A minibinder against a viral tail protein

Target, a tail protein from a viral metagenome, or possibly one domain of it: MAVVSWDITIGGNVYRGSASYTEHTKQLVAVATGTSDSGLNFGGVTTATVVLVNSDQNISVDINASAETAKSVLANRPLLLTGTAATAIYVTNASGSTANVTFEIWGA

Starting binder, 91 residues: NDDDRIQPELRVPLKIPLPNGEELEVDARARIVADDLEEVRQAVRRVMYRLRNLIQEAIEARGYSAEIEVEPDDFEIVNGKIKGASIKVTV

The site consisted mostly of target strands. The binder's second strand paired with the target's backbone between Val3 and Gly11, while its first helix lay across target side chains including Trp6, Ile8, Tyr21, Leu80 and Trp106. Every structure and outcome described here was computed, and none was measured. Each round made replacements in the current lead, the best binder up to that point, and was judged against it.

1. Gln42 to Ile in the helix and Ala66 to Trp in a loop together left predicted affinity about level. Ile42 gave up glutamine's hydrogen bond to target His24 and its contact with Tyr21, but rested against His24 and Trp106. Trp66 reached target Arg77, which alanine had not. Gains and losses may have cancelled, and neither replacement was kept.

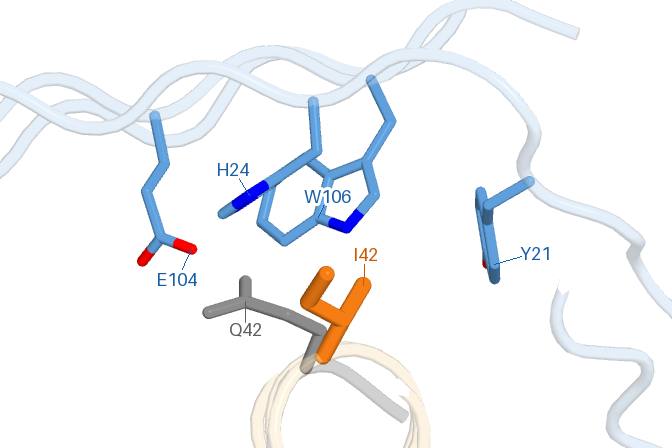
Gln42 to Ile beside target Tyr21, His24 and Trp106, with the old side chain gray, the new one orange and target residues blue. Each close-up shows one of several predicted models, with close polar atoms joined by dashes; only those that persist from model to model count as bonds in the text.

2. With Val47 to Ala and Ala58 to Val, both in the helix, computed binding went up sharply. Val47 had only grazed target Val4, so its shortening cost little contact, while the larger Val58 settled against target Ile10, which alanine had scarcely reached. Better nonpolar packing is a plausible cause, although the replacements were never separated. Both entered the current lead.

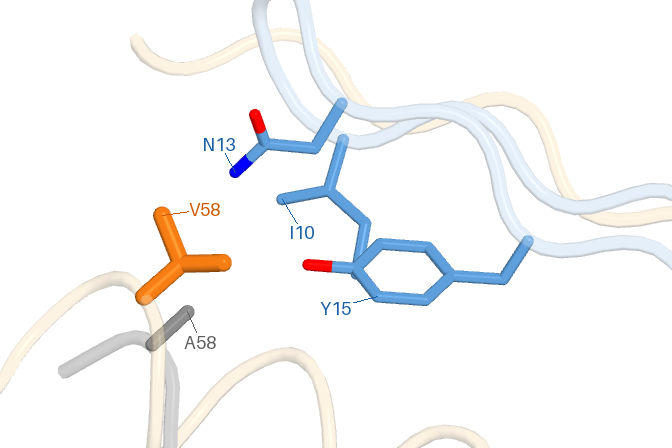
Ala58 to Val near target Ile10, Asn13 and Tyr15.

3. Asp27 to Glu in the strand, combined with Gln42 to Arg, was predicted to be very damaging. Asp27 had paired with the backbone of target Thr9, and Gln42 had hydrogen-bonded to target His24 and Trp106. The variant could not be placed reliably on the target, so its contacts offered no explanation.

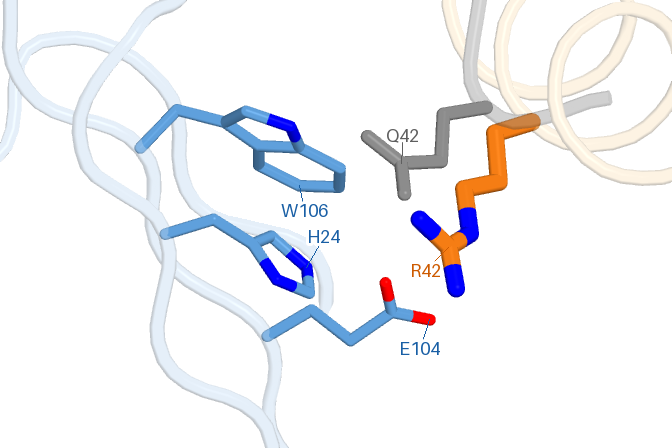
Gln42 to Arg near target His24, Glu104 and Trp106.

4. Arg50 to Ala, in the helix, made predicted affinity fall steeply. The long arginine had lain against target Trp6 and Thr82, whereas alanine only brushed Leu80. Binder Gln42 also lost its hold on target Trp106, suggesting that in this lead the shortening disturbed the helix beyond a single position.

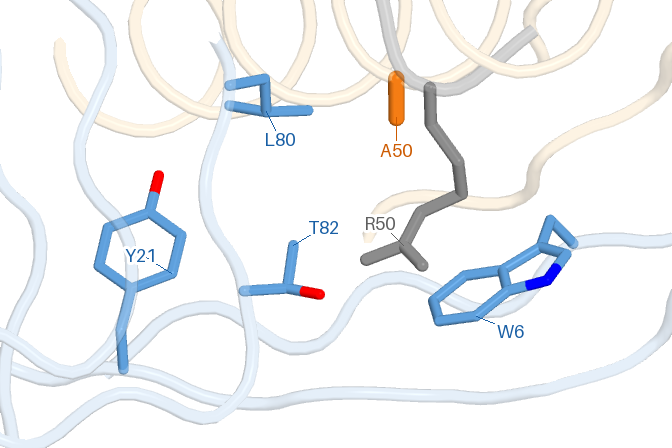
Arg50 to Ala among target Trp6, Tyr21, Leu80 and Thr82.

5. When helix residue Arg52 was changed to Tyr, computed binding went down a long way. Tyrosine kept the hydrogen bond to the backbone of target Pro78 and added packing there. However, binder Gln42 lost target Trp106 and binder Tyr49 lost target Leu80. The rigid ring may have shifted the helix at the expense of these contacts.

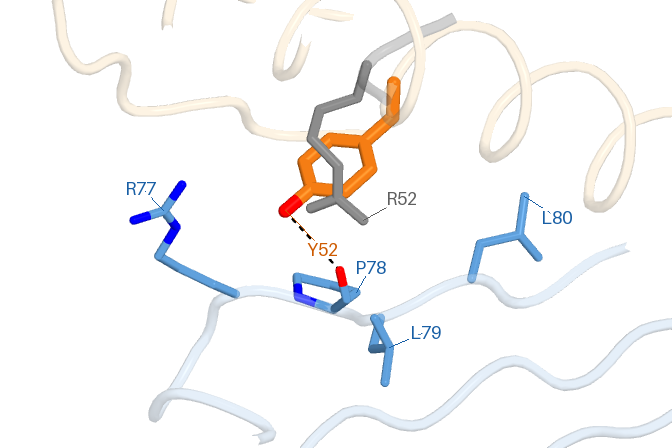
Arg52 to Tyr beside target Arg77, Pro78, Leu79 and Leu80.

6. Gln42 to Arg alone produced a large fall in predicted affinity. Arginine still touched target His24, but lacked glutamine's hydrogen bonds to His24 and Trp106 and its packing on the latter. With binder Arg45 and Arg46 close by, the helix may also have become too crowded with long, positive side chains.

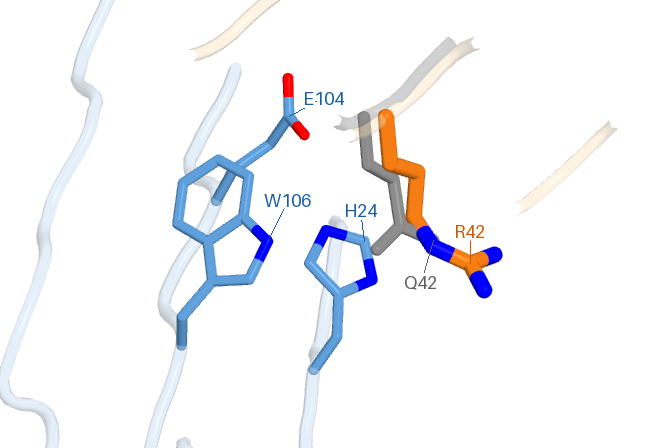
Gln42 to Arg beside target His24, Glu104 and Trp106.

7. Asp27 to Glu alone was predicted to be damaging. The backbone pairing with target Thr9 persisted, and the charge was unchanged. Binder Arg52 came close to the like charge of target Arg77, but the contacts did not clearly account for the decline.

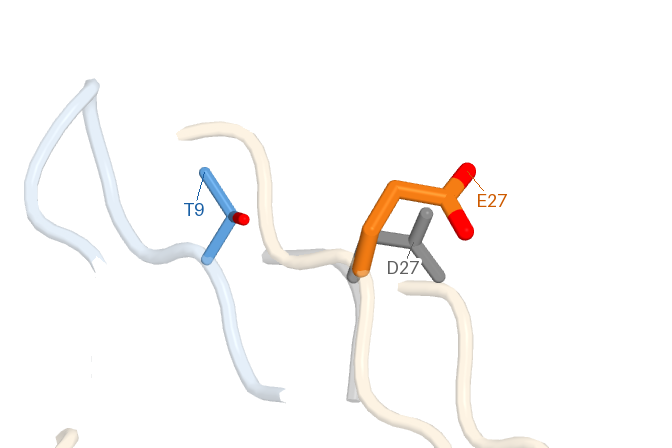
Asp27 to Glu opposite target Thr9.

8. Computed binding went down with Leu51 to Ile in the helix. Both isomers contacted target Ile8, although binder Arg50 lost its contact with target Thr82. Isoleucine branches nearer the backbone and suits helices less well, which may have altered the fit.

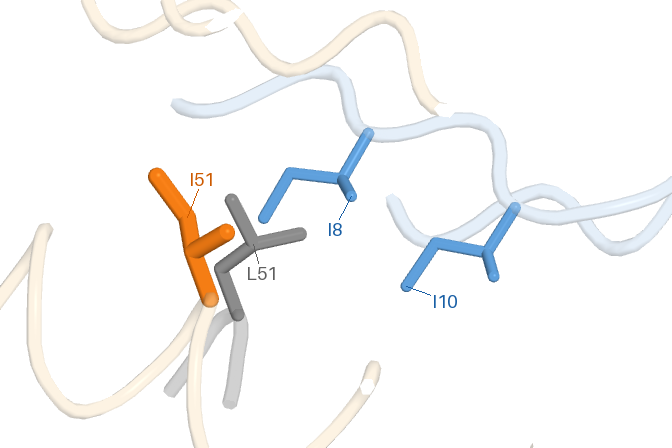
Leu51 to Ile near target Ile8 and Ile10.

9. Predicted affinity fell heavily for Arg52 to Ile, and no dependable binding arrangement emerged. Isoleucine's side chain could not reproduce arginine's hydrogen bond to the backbone of target Pro78. Yet tyrosine had kept that bond and also fared badly, so arginine's flexible, polar character may have mattered more than the bond itself.

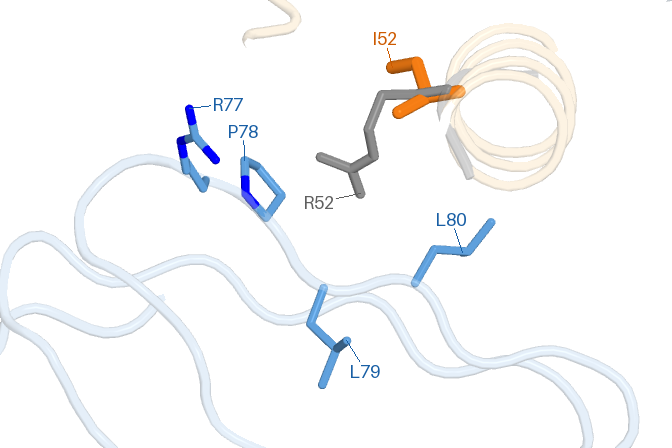
Arg52 to Ile, overlaid on the current lead's pose, near target Arg77, Pro78 and Leu80.

10. Arg46 to Ile, in the helix, was predicted to be highly advantageous. Arginine had sat among target Tyr21, Val50 and Trp106, a largely nonpolar patch poorly suited to a charge. Isoleucine kept those partners and added Val4, while binder Ala43 also reached Val4 and binder Gln42 reached Tyr21. A compact hydrophobic side chain apparently let the helix seat more closely. This variant became the current lead.

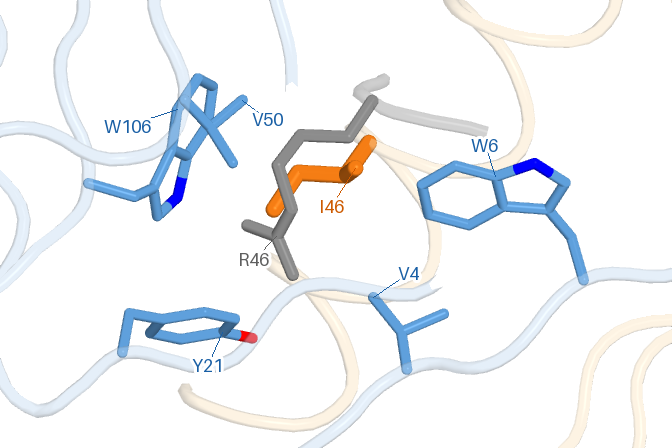
Arg46 to Ile among target Val4, Trp6, Tyr21, Val50 and Trp106.

11. Asp27 to Glu, paired with Glu39 to Leu in the helix, was predicted to be tolerated. Position 27 still paired with target Thr9. Leu39 lost glutamate's hydrogen bond to the backbone of target Met1 but made nonpolar contact with Met1, Ala2 and Tyr21. This may have offset a cost from Glu27, though the lead had also changed since round 7. Neither was kept.

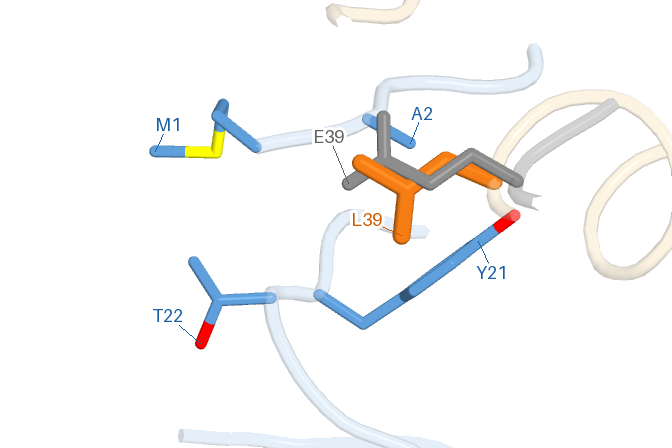
Glu39 to Leu near target Met1, Ala2 and Tyr21.

12. Arg50 to Ala with Glu60 to Asp, also in the helix, left computed binding essentially unchanged. The shorter Asp60 preserved the salt bridge to target Arg77. Ala50 touched target Trp6 but lost Leu80 and the hydrogen bond to Thr82, while binder Ile46 gained contact with Trp6. The current lead stayed as it was.

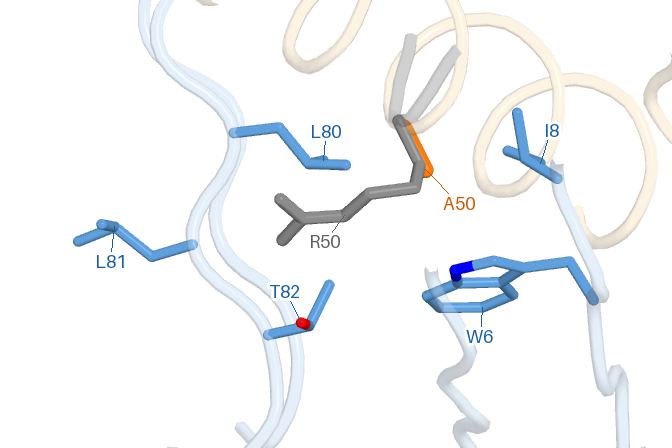
Arg50 to Ala near target Trp6, Leu80 and Thr82.

13. Arg50 to Ala by itself made no real difference to predicted affinity and was not adopted. Again, both Ala50 and Ile46 of the binder met target Trp6. The same replacement had been very costly in round 4, and the leads differed only at position 46. Ile46 presumably anchored the helix well enough to make Arg50 dispensable.

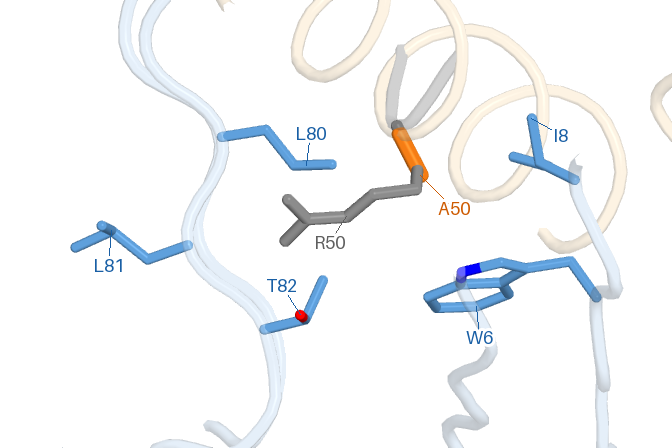
Arg50 to Ala beside target Trp6, Ile8, Leu80 and Thr82.

14. Predicted affinity rose with Gln42 to Arg. Arginine gave up glutamine's side-chain hydrogen bonds but lay against target Tyr21 and His24, and its backbone hydrogen-bonded to Trp106. Binder Ala43, Arg45 and Ile46 gained packing with target Tyr21, Glu104 and Trp6, respectively. The reversal from round 6 suggests that removing Arg46, one helical turn away, had relieved crowding or repulsion. Arg42 joined the current lead.

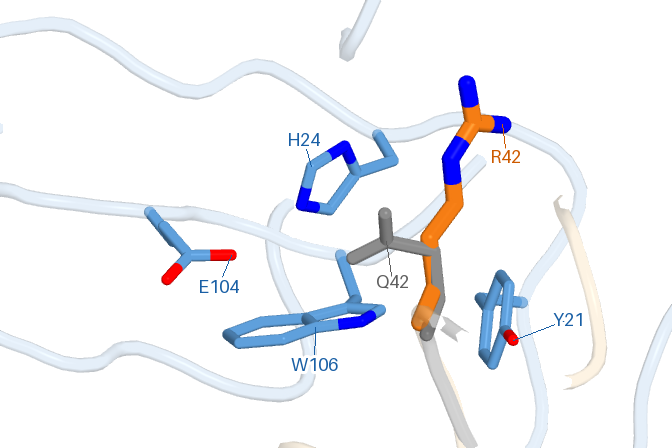
Gln42 to Arg among target Tyr21, His24, Glu104 and Trp106.

15. Arg45 to Trp, in the helix, sent computed binding far down. Tryptophan touched target Leu52 and Glu104 but could not replace arginine's salt bridge to Glu104. That charge pairing probably outweighed both the added nonpolar contact and any relief from repulsion by nearby target Lys26.

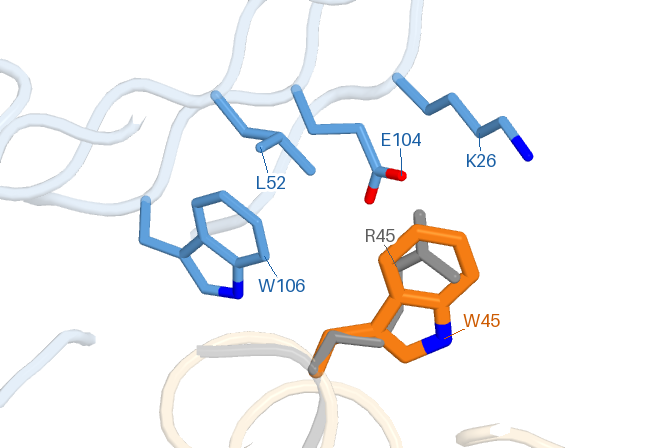
Arg45 to Trp near target Lys26, Leu52 and Glu104.

16. Arg31 to Gln, in the strand, was predicted to be tolerated and was not carried forward. Either residue paired with target Ser5 through the backbone, which likely explains why the charge mattered little.

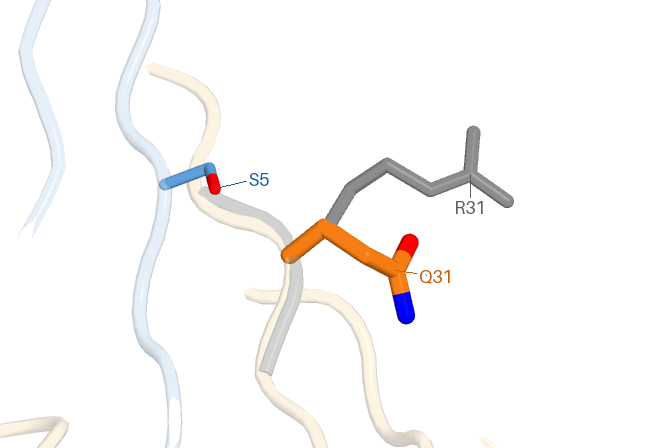
Arg31 to Gln opposite target Ser5.

17. Val26 to Tyr in the strand and Tyr49 to Lys in the helix together caused a steep fall in predicted affinity. Val26 had fitted against target Ile10, and Tyr49 had covered target Leu52 and Pro78. The variant yielded no trustworthy placement. Excess bulk at 26 or a charge on the nonpolar patch at 49 could have been responsible.

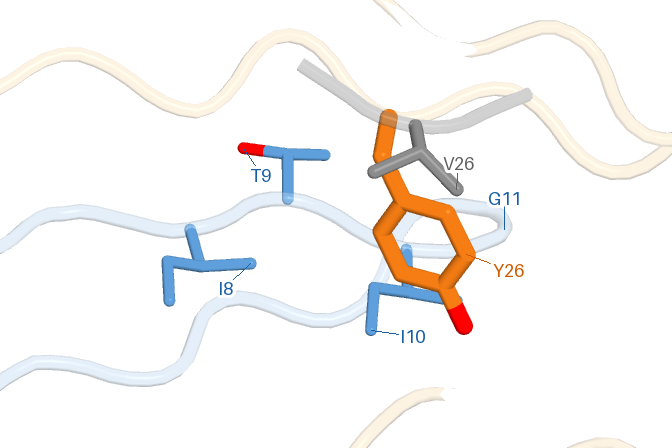
Val26 to Tyr, overlaid on the current lead's pose, near target Ile8, Thr9 and Ile10.

18. Computed binding held roughly steady for Val58 to Leu. Leucine kept the contact with target Ile10 and extended to Tyr15, while binder Arg50 lost its hydrogen bond to target Thr82. Either aliphatic residue seemed sufficient here, and valine stayed.

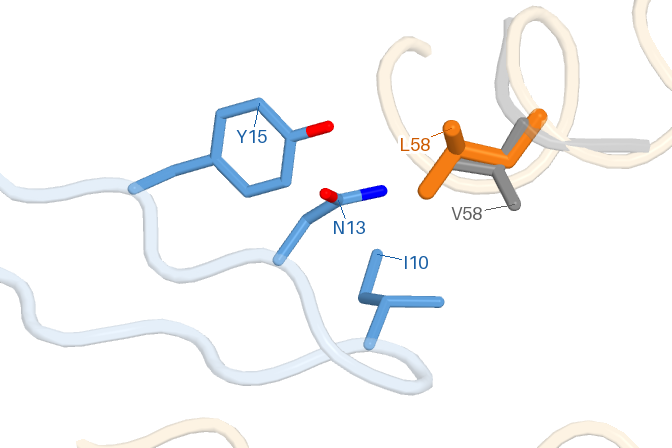
Val58 to Leu near target Ile10, Asn13 and Tyr15.

19. Arg50 to Phe was predicted to be tolerated. The ring lost arginine's hydrogen bond to target Thr82, kept Trp6 and Leu80, and added Ile8. As with alanine, the position appeared permissive once binder Ile46 was present. Arginine was retained.

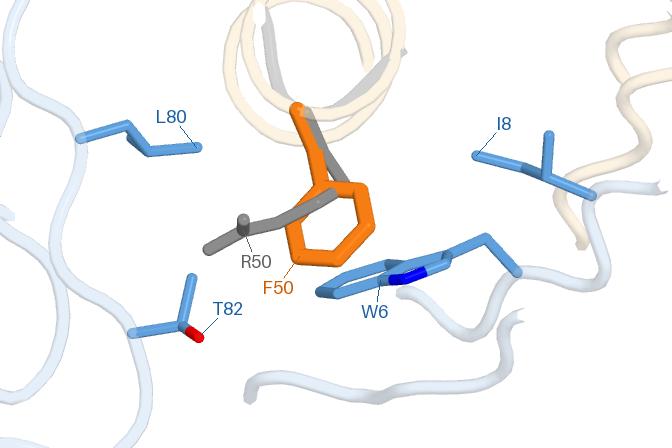
Arg50 to Phe among target Trp6, Ile8, Leu80 and Thr82.

The best design overall came from round 14 and carried Gln42 to Arg, Arg46 to Ile, Val47 to Ala and Ala58 to Val. Its interface was modelled with confidence, and its predicted affinity was far above that of the starting binder.

Final binder: NDDDRIQPELRVPLKIPLPNGEELEVDARARIVADDLEEVRRAVRIAMYRLRNLIQEVIEARGYSAEIEVEPDDFEIVNGKIKGASIKVTV

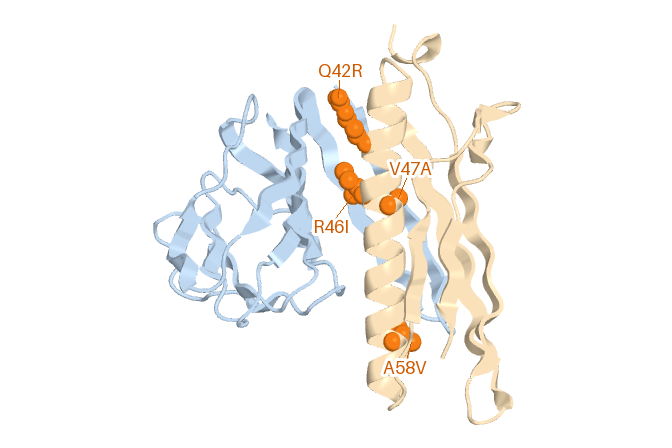
The whole final complex, with the target pale blue, the binder pale orange and side chains differing from the start as orange spheres.

The predictions favored a binder strand that paired with the target's backbone through positions 25 to 33, with nonpolar residues at 24, 26, 28, 30 and 32 facing target Ile10, Ile8, Trp6 and Val4. On the helix, they favored a compact hydrophobe at 46 for the patch around target Tyr21, Val50 and Trp106, leucine at 51 against Ile8, and valine or leucine at 58 against Ile10, the latter position tested alongside Ala47. Arginine was preferred at 45, opposite target Glu104, and at 52, beside target Pro78. Arginine at 42 helped only once Ile46 was present, and position 50 then accepted small or aromatic residues too. Position 31 tolerated glutamine, and either acid at 60 paired with target Arg77.

The predictions argued against arginine at 46, tryptophan at 45, isoleucine at 51, tyrosine or isoleucine at 52, glutamate at 27 on its own, and Tyr26 combined with Lys49. Overall, they favored close nonpolar packing at the center of the site, with charged side chains kept to its rim.